The target is cytochrome b-c1 complex subunit 6 from Musaceae.

Target sequence: MADEEPVDPKQYLEETCKPKCVRPLRAYQACVERIKGDETGHKHCTGQYFDYWKCVDDCVALKLFVKLK

Starting antibody Fv, numbered sequentially along each chain: VH: QVQLKESGPGLVAPSQSLSITCTVSGFSLTGYALNWVRQPPEKGLEWLGMIFDFGNISYNSALKSRLSITKDNSKSQVFLKMNSLQTDDTARYYCAMQSSSLTAAYWGQGTLVTVSA VL: NIMMTQSPSSLAVSAGEKVTMSCKSSQSLLGSWSKGNYLAWYQQKPGQSPKLLIYWGSNRASGVPDRFTGSGSGTDFTLTINSVQTEDLAVYYCHQLYDGSTFGGGTKLEIK

Computed backbone of the complex, before any changes:
């Protein structure tokens, strides 16, 4: 018997999916480090941030679909 | 049931600082980016900056030297501070949340800030 | 910085007419990994906060009538309102989230 019983299945699946999205997370973190010294303010990591969350959300959507079948 | 509400000073004298609080209810700030956007009267939308759930911040480059965005996750609040206000900083200031999938966005009502002697 | 240019700046049409407005970005908004366009359209009615109409370049947000259609890819995007209603009087903004955030200057739609 599992020791956990999720209260919110979506939140539980998000935590399960985050370890599967290490590549986009590393790309985001690398971007943040790359622009750390930028004083112009023209450099951003918004695309990398949303790439990471798209990976997580795609994983969650797939797992929710499987559970509903 | 996501709700955002901006709370600010209304009237500010030139050269003073602006502080606005965005209070978020109905969910956690995790997995979202919170934006500050302003709109001068009869003009378009101008992005001010964004704070990510990881804590890093992106600012509009033209305004970066005058802006500070911070958050308090325990209170579900995000704060905007802008220094050295001038009359052309008069605008309605919005906070807006972008869902991580970009499929939804939530905007507050905005708070009017008038910069006048 | 990504520049967003909207045209026309304003237009007026009769109810029931088709409206098309343009948004151009100075750089491609198409994510090579995600294969999606980081482009949204917002509607702002007089006295109201902006409301999301279109996300990912072409997807209607929840509750948005199907007369609103987003199209285009890369640098060229179009919002079409197939049969304009009187309640569609608003300013329409395009919005990129690929590199920072930039709003277009807006297209004001009036009903004759």
């Amino acid at each position: 018997m599992a020791d956990e019983e999720p209260v919110d299945p979506k939140q539980y699946l998000e935590e399960t999916c985050k370890p599967k999205c290490v590549r986009p997370l590393r790309a985001y973190q690398a971007c943040v480090e790359r622009i750390k010294g930028d004083e112009t303010g023209h450099k951003h990591c918004t695309g990398q941030y949303f790439d990471y969350w798209k990976c997580v959300d795609d994983c969650v959507a797939l797992k929710l679909f499987v559970k509903l079948k | 049931q996501v709700q955002l509400k901006e709370s600010g000073p209304g009237l500010v004298a030139p050269s003073q600082s602006l502080s606005i609080t965005c209070t978020v209810s109905g969910f956690s700030l995790t997995g979202y980016a919170l934006n500050w956007v302003r709109q001068p009267p009869e003009k378009g939308l101008e992005w001010l900056g964004m704070i990510f759930d990881f804590g890093n911040i992106s600012y509009n480059s033209a305004l970066k030297s005058r802006l500070s965005i911070t958050k308090d996750n325990s209170k579900s609040q995000v704060f905007l501070k802008m220094n050295s206000l001038q009359t052309d900083d008069t605008a309605r200031y919005y906070c807006a949340m972008q869902s991580s999938s970009l499929t939804a966005a939530y905007w507050g009502q905005g708070t009017l800030v008038t910069v006048s002697a | 910085n990504i520049m967003m240019t909207q045209s026309p700046s304003s237009l007026a049409v009769s109810a029931g007419e088709k409206v098309t407005m343009s948004c151009k970005s100075s750089q491609s908004l198409l994510g090579s990994w995600s294969k999606g366009n980081y482009l949204a359209w917002y509607q702002q009615k007089p006295g109201q906060s902006p409301k999301l109409l279109i996300y990912w370049g072409s997807n209607r947000a929840s509750g948005v009538p199907d007369r609103f259609t987003g199209s285009g890819s890369g640098t060229d995007f179009t919002l079409t309102i197939n049969s304009v209603q009187t309640e569609d009087l608003a300013v329409y903004y395009c919005h990129q989230l690929y590199d920072g955030s930039t709003f277009g200057g807006g297209t004001k739609l009036e009903i004759k």

All structures and binding outcomes here are computed, not measured.

Mutating heavy-chain phenylalanine 52 to aspartate is expected to raise affinity for the target. In this CDR-H2 position, the phenylalanine lies against target Thr46 and Tyr49. Aspartate gives up Thr46 but keeps Tyr49 and hydrogen-bonds to target Tyr28. A carboxylate suits a tyrosine hydroxyl, which may outweigh lost contacts, including a bond from heavy-chain Ser58 to target His44. This variant becomes the working design.

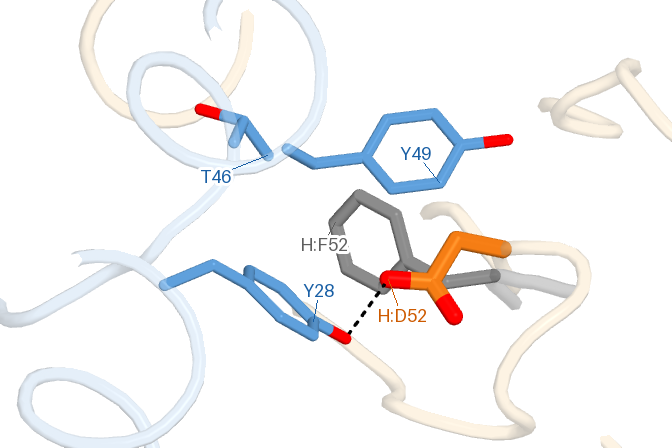
Heavy-chain phenylalanine 52 (gray) to aspartate (orange), with target Tyr28, Thr46 and Tyr49 (blue). Each close-up shows one of several predicted models, with close polar atoms joined by dashes; the discussion ignores those that don't recur across predictions.

With light-chain serine 32 to tyrosine, predicted binding stays about where it was. This CDR-L1 serine has no steady contact with the target, and even the larger ring only grazes target Asp51. Serine stays.

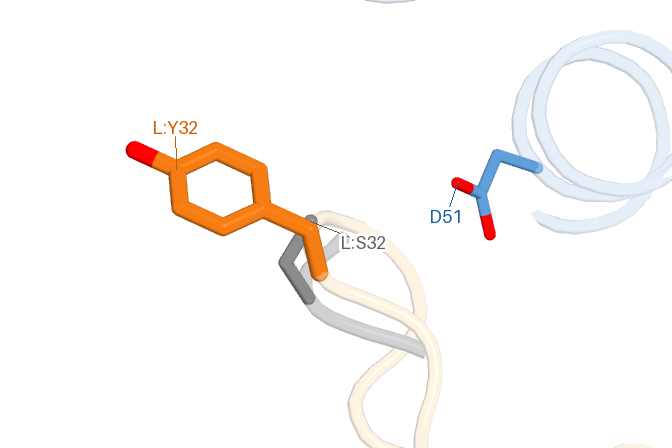
Light-chain serine 32 to tyrosine, with target Asp51.

The variant with heavy-chain alanine 33 to valine is a stronger predicted binder than the working design. In CDR-H1, alanine hardly reaches target Tyr49 and Phe50, whereas valine rests against both. Its extra methyl groups probably fill a hydrophobic gap beside these rings. The mutation is carried forward, although heavy-chain Ser100 and Ser101 lose hydrogen bonds to target Asp57.

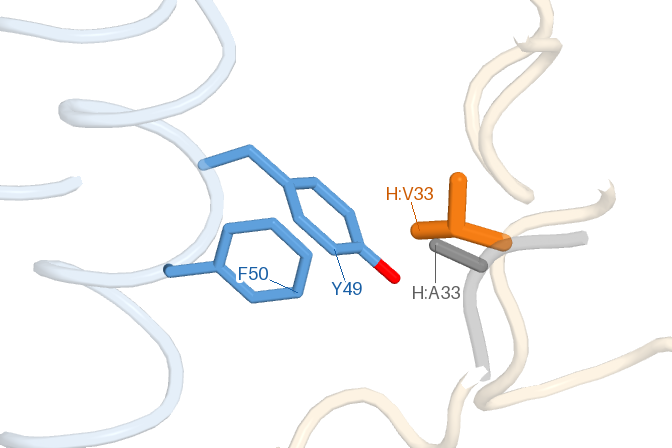
Heavy-chain alanine 33 to valine, with target Tyr49 and Phe50.

When heavy-chain asparagine 56 changes to aspartate, the modelled grip on the target loosens. Both CDR-H2 side chains only skim target Tyr28, Val32 and Cys45, so the contacts do not explain the loss. An added negative charge may be unwelcome in a loop that already carries Asp52 and Asp53. Asparagine is retained.

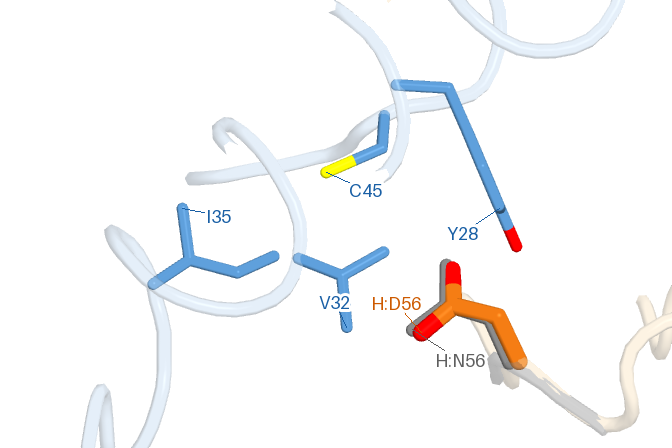
Heavy-chain asparagine 56 to aspartate, with target Tyr28, Val32, Ile35 and Cys45.

For light-chain tryptophan 33 to tyrosine, the computed verdict is neutral. The CDR-L1 tryptophan leans on target Pro24, and tyrosine does the same while also reaching target Asp51. Either aromatic ring seems able to cover the proline, and the working design is unchanged.

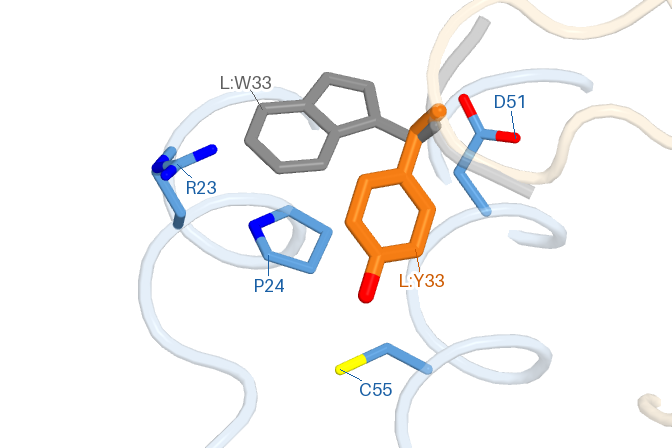
Light-chain tryptophan 33 to tyrosine, with target Arg23, Pro24, Asp51 and Cys55.

Versus the working design, heavy-chain serine 100 to proline is predicted to bind about equally well. Both residues sit in CDR-H3 against target Tyr49 and Trp53. The loop apparently accepts proline's rigid ring, but it finds no new partner, and the mutation is not adopted here.

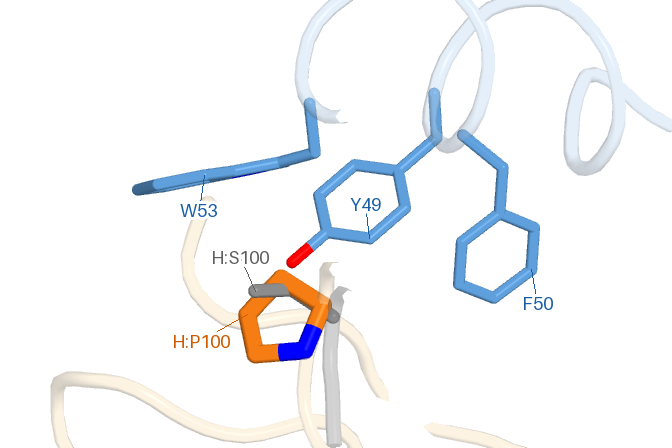
Heavy-chain serine 100 to proline, with target Tyr49, Phe50 and Trp53.

Changing heavy-chain tyrosine 59 to phenylalanine is expected to leave affinity intact. This CDR-H2 residue hydrogen-bonds to target His44 through its backbone, so removing the side-chain hydroxyl leaves the bond in place. Tyrosine stays.

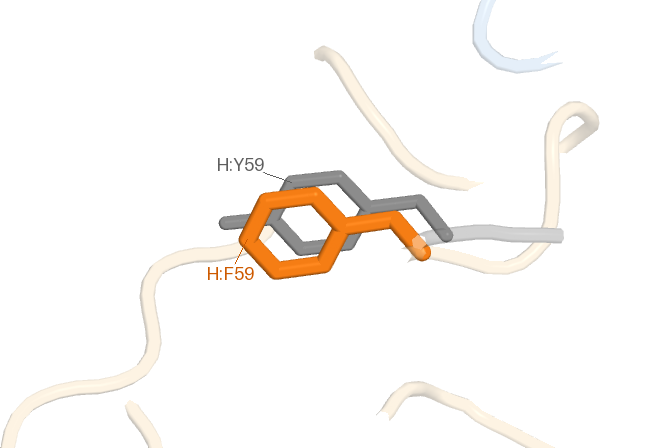
Heavy-chain tyrosine 59 to phenylalanine, with no target residue near enough to be drawn.

With heavy-chain aspartate 53 to threonine, predicted binding gets better. The CDR-H2 aspartate already touches and hydrogen-bonds to target Tyr49. Threonine keeps both interactions and adds a backbone hydrogen bond to the same residue. Elsewhere in the heavy chain, Asn56 gains a bond to target Tyr28 and Ser100 gains one to target Tyr49, while Ser58 slips off target His44. A neutral hydroxyl probably supports this network without the cost of burying a charge. Threonine joins the working design.

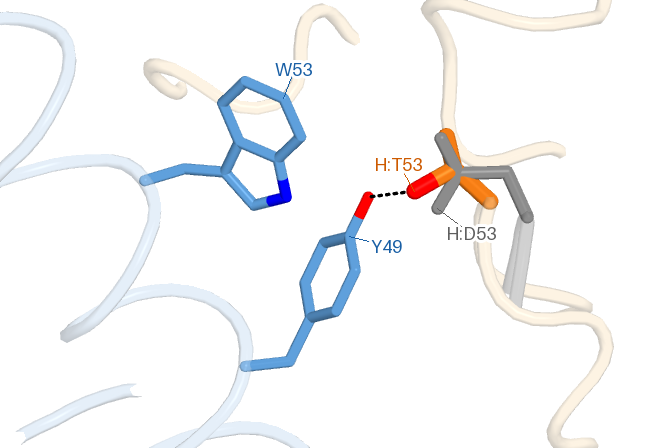
Heavy-chain aspartate 53 to threonine, with target Tyr49 and Trp53.

In this new background, the variant with light-chain tryptophan 33 to tyrosine is a comparable predicted binder to the working design. Tryptophan now contacts target Arg23, Pro24 and Asp51, and tyrosine keeps the latter two. The arginine contact therefore seems to matter little. Tryptophan remains.

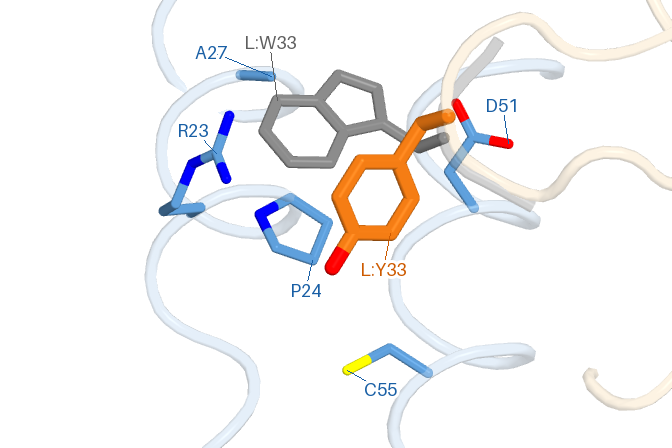
Light-chain tryptophan 33 to tyrosine, with target Arg23, Pro24, Ala27, Asp51 and Cys55.

When light-chain glycine 100 becomes tyrosine, the modelled grip loosens sharply. The CDR-L3 glycine makes a backbone hydrogen bond to target Thr46. With tyrosine, the antibody cannot be placed on the target reliably, so there are no new contacts to interpret. A bulky ring may not fit where the backbone comes so close, or the loop may need glycine's flexibility. Glycine is kept.

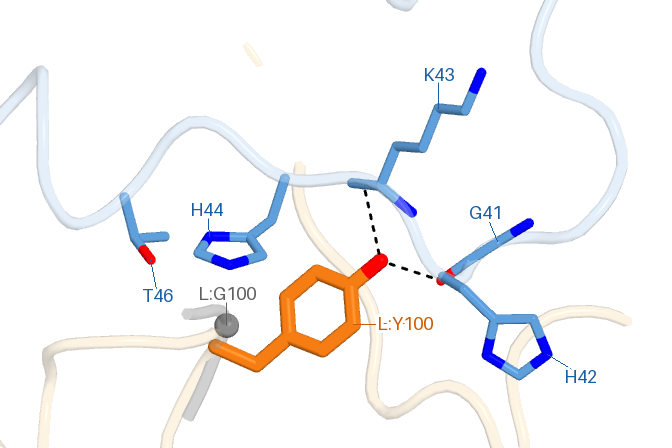
Light-chain glycine 100 to tyrosine, with target Gly41, His42, Lys43, His44 and Thr46.

For heavy-chain threonine 53 to valine, heavy-chain leucine 102 to glycine and light-chain glycine 100 to asparagine together, the computed verdict is a large loss. Valine lies against target Tyr49 and Trp53 but makes none of threonine's hydrogen bonds. In CDR-H3, glycine all but abandons leucine's hydrophobic contact with target Phe50, and heavy-chain Val33 loses that ring too. Asparagine preserves the backbone bond to target Thr46 and adds contact with target His44. Weaker engagement of Tyr49 and Phe50 is a plausible cause, but no single mutation can be blamed. None is carried forward.

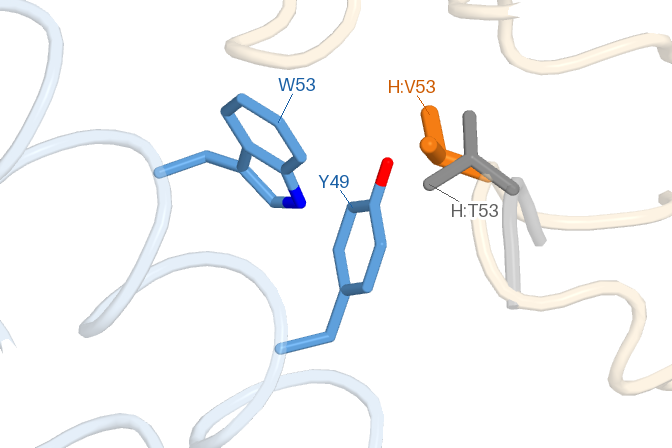
Heavy-chain threonine 53 to valine, with target Tyr49 and Trp53.

Compared with the working design, heavy-chain asparagine 56 to proline is predicted to bind about as well. Proline keeps the contact with target Val32 but drops the hydrogen bond to target Tyr28. That bond appears dispensable, which fits the idea that aspartate's trouble here is its charge. Asparagine stays.

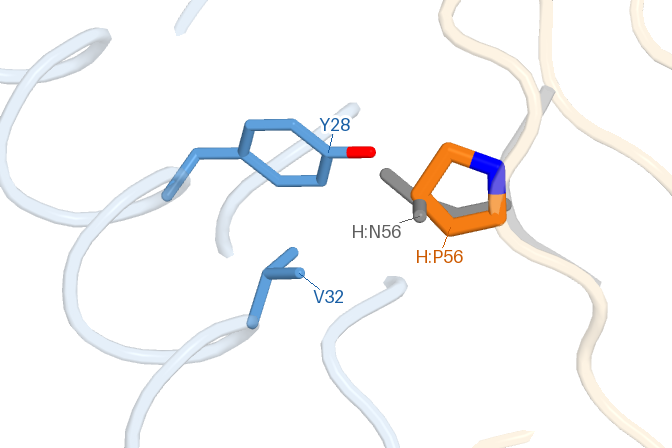
Heavy-chain asparagine 56 to proline, with target Tyr28 and Val32.

Mutating heavy-chain methionine 50 to proline is expected to lower affinity. From CDR-H2, the long, flexible methionine reaches target Thr46 and Phe50. Proline only brushes the threonine and misses the phenylalanine. It probably leaves a hydrophobic gap and may also strain the backbone, so methionine is retained.

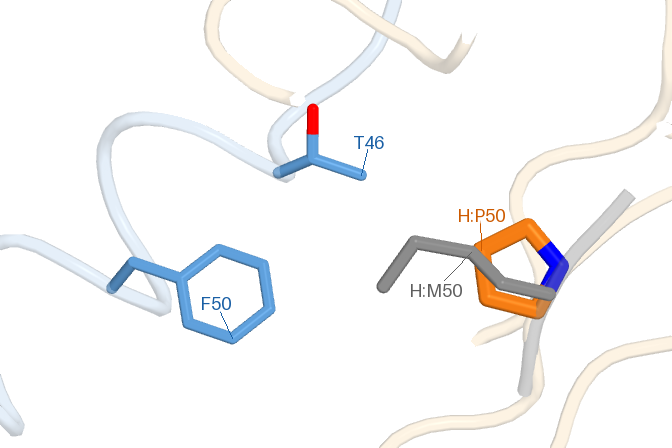
Heavy-chain methionine 50 to proline, with target Thr46 and Phe50.

With light-chain tyrosine 98 to methionine, predicted binding is essentially unchanged. This CDR-L3 position uses its backbone to hydrogen-bond to target Thr46 and Gly47, and methionine does so too. Contacts shift elsewhere, with heavy-chain Asn56 losing its target partners and light-chain Ser34 and Tyr38 gaining contacts, to no clear net effect. The working design keeps tyrosine.

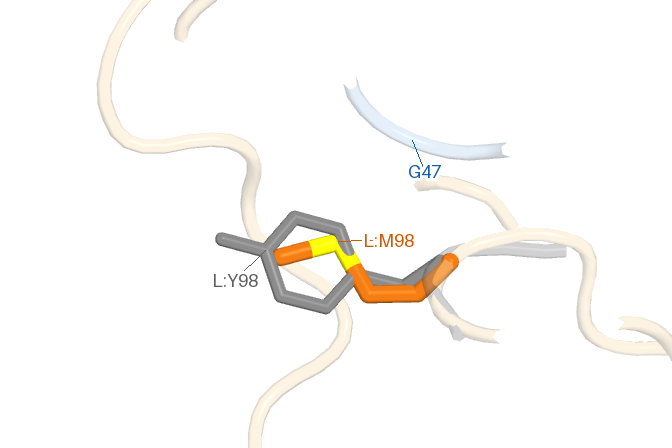
Light-chain tyrosine 98 to methionine, with target Gly47.

The variant combining heavy-chain serine 100 to proline, heavy-chain serine 101 to lysine and light-chain aspartate 99 to histidine is a stronger predicted binder than the working design. Proline stays against target Tyr49 and Trp53, though without serine's hydrogen bond to Tyr49. Beside it in CDR-H3, Ser101 hardly meets target Asp57, whereas lysine lies along that residue and forms a salt bridge with target Glu14, despite the like charge of target Lys10 nearby. In CDR-L3, histidine remains as marginal as aspartate, grazing target His44 and Thr46.

The salt bridge is an appealing explanation, since proline alone is neutral in an earlier background. However, neither lysine nor histidine is tested alone, so the gain belongs to the combination. All three are carried forward.

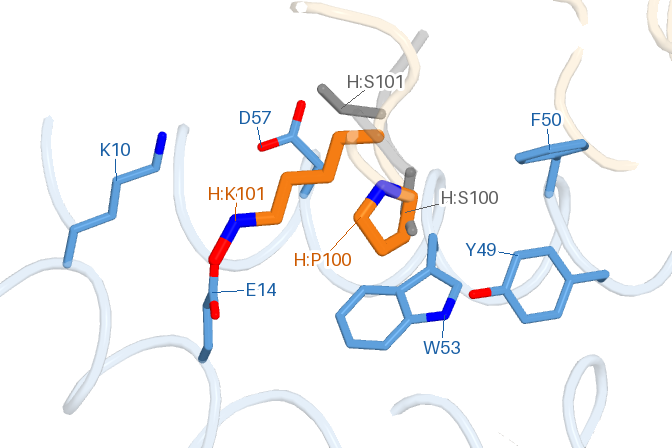
Heavy-chain serine 100 to proline and serine 101 to lysine, with target Lys10, Glu14, Tyr49, Phe50, Trp53 and Asp57.

This variant is the best design overall, carrying heavy-chain Val33, Asp52, Thr53, Pro100 and Lys101, and light-chain His99. It is predicted to bind far better than the starting antibody, although its modelled interface is only moderately certain.

Final sequence: VH: QVQLKESGPGLVAPSQSLSITCTVSGFSLTGYVLNWVRQPPEKGLEWLGMIDTFGNISYNSALKSRLSITKDNSKSQVFLKMNSLQTDDTARYYCAMQSPKLTAAYWGQGTLVTVSA VL: NIMMTQSPSSLAVSAGEKVTMSCKSSQSLLGSWSKGNYLAWYQQKPGQSPKLLIYWGSNRASGVPDRFTGSGSGTDFTLTINSVQTEDLAVYYCHQLYHGSTFGGGTKLEIK

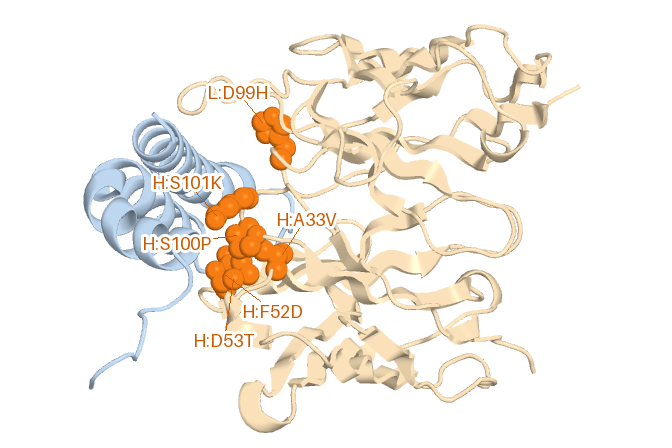
The final complex, with the target in pale blue, the antibody in pale orange and the mutated side chains as orange spheres.

The predictions favor a binder built around target Tyr49 and Phe50. They favor hydrophobic side chains with enough reach to cover this pair: valine at heavy-chain 33 and methionine at heavy-chain 50, with heavy-chain Leu102 and light-chain Leu97 and Tyr38 also surrounding Phe50. The target's tyrosines suit small hydrogen-bonding partners, namely aspartate at heavy-chain 52 for Tyr28 and neutral threonine at heavy-chain 53 for Tyr49. Lysine at heavy-chain 101 complements target Glu14 and Asp57, though its benefit is seen only in combination.

Light-chain CDR-L3 holds target Thr46 and Gly47 through its backbone, and glycine is the favored residue at its position 100. Either tryptophan or tyrosine serves at light-chain 33, while the mutations tried at light-chain 32 and 98 and heavy-chain 59 make little difference. The predictions argue against a bulky ring at light-chain 100, a negative charge at heavy-chain 56, proline at heavy-chain 50, and combinations that strip away the hydrogen bonds and hydrophobic cover around target Tyr49 and Phe50.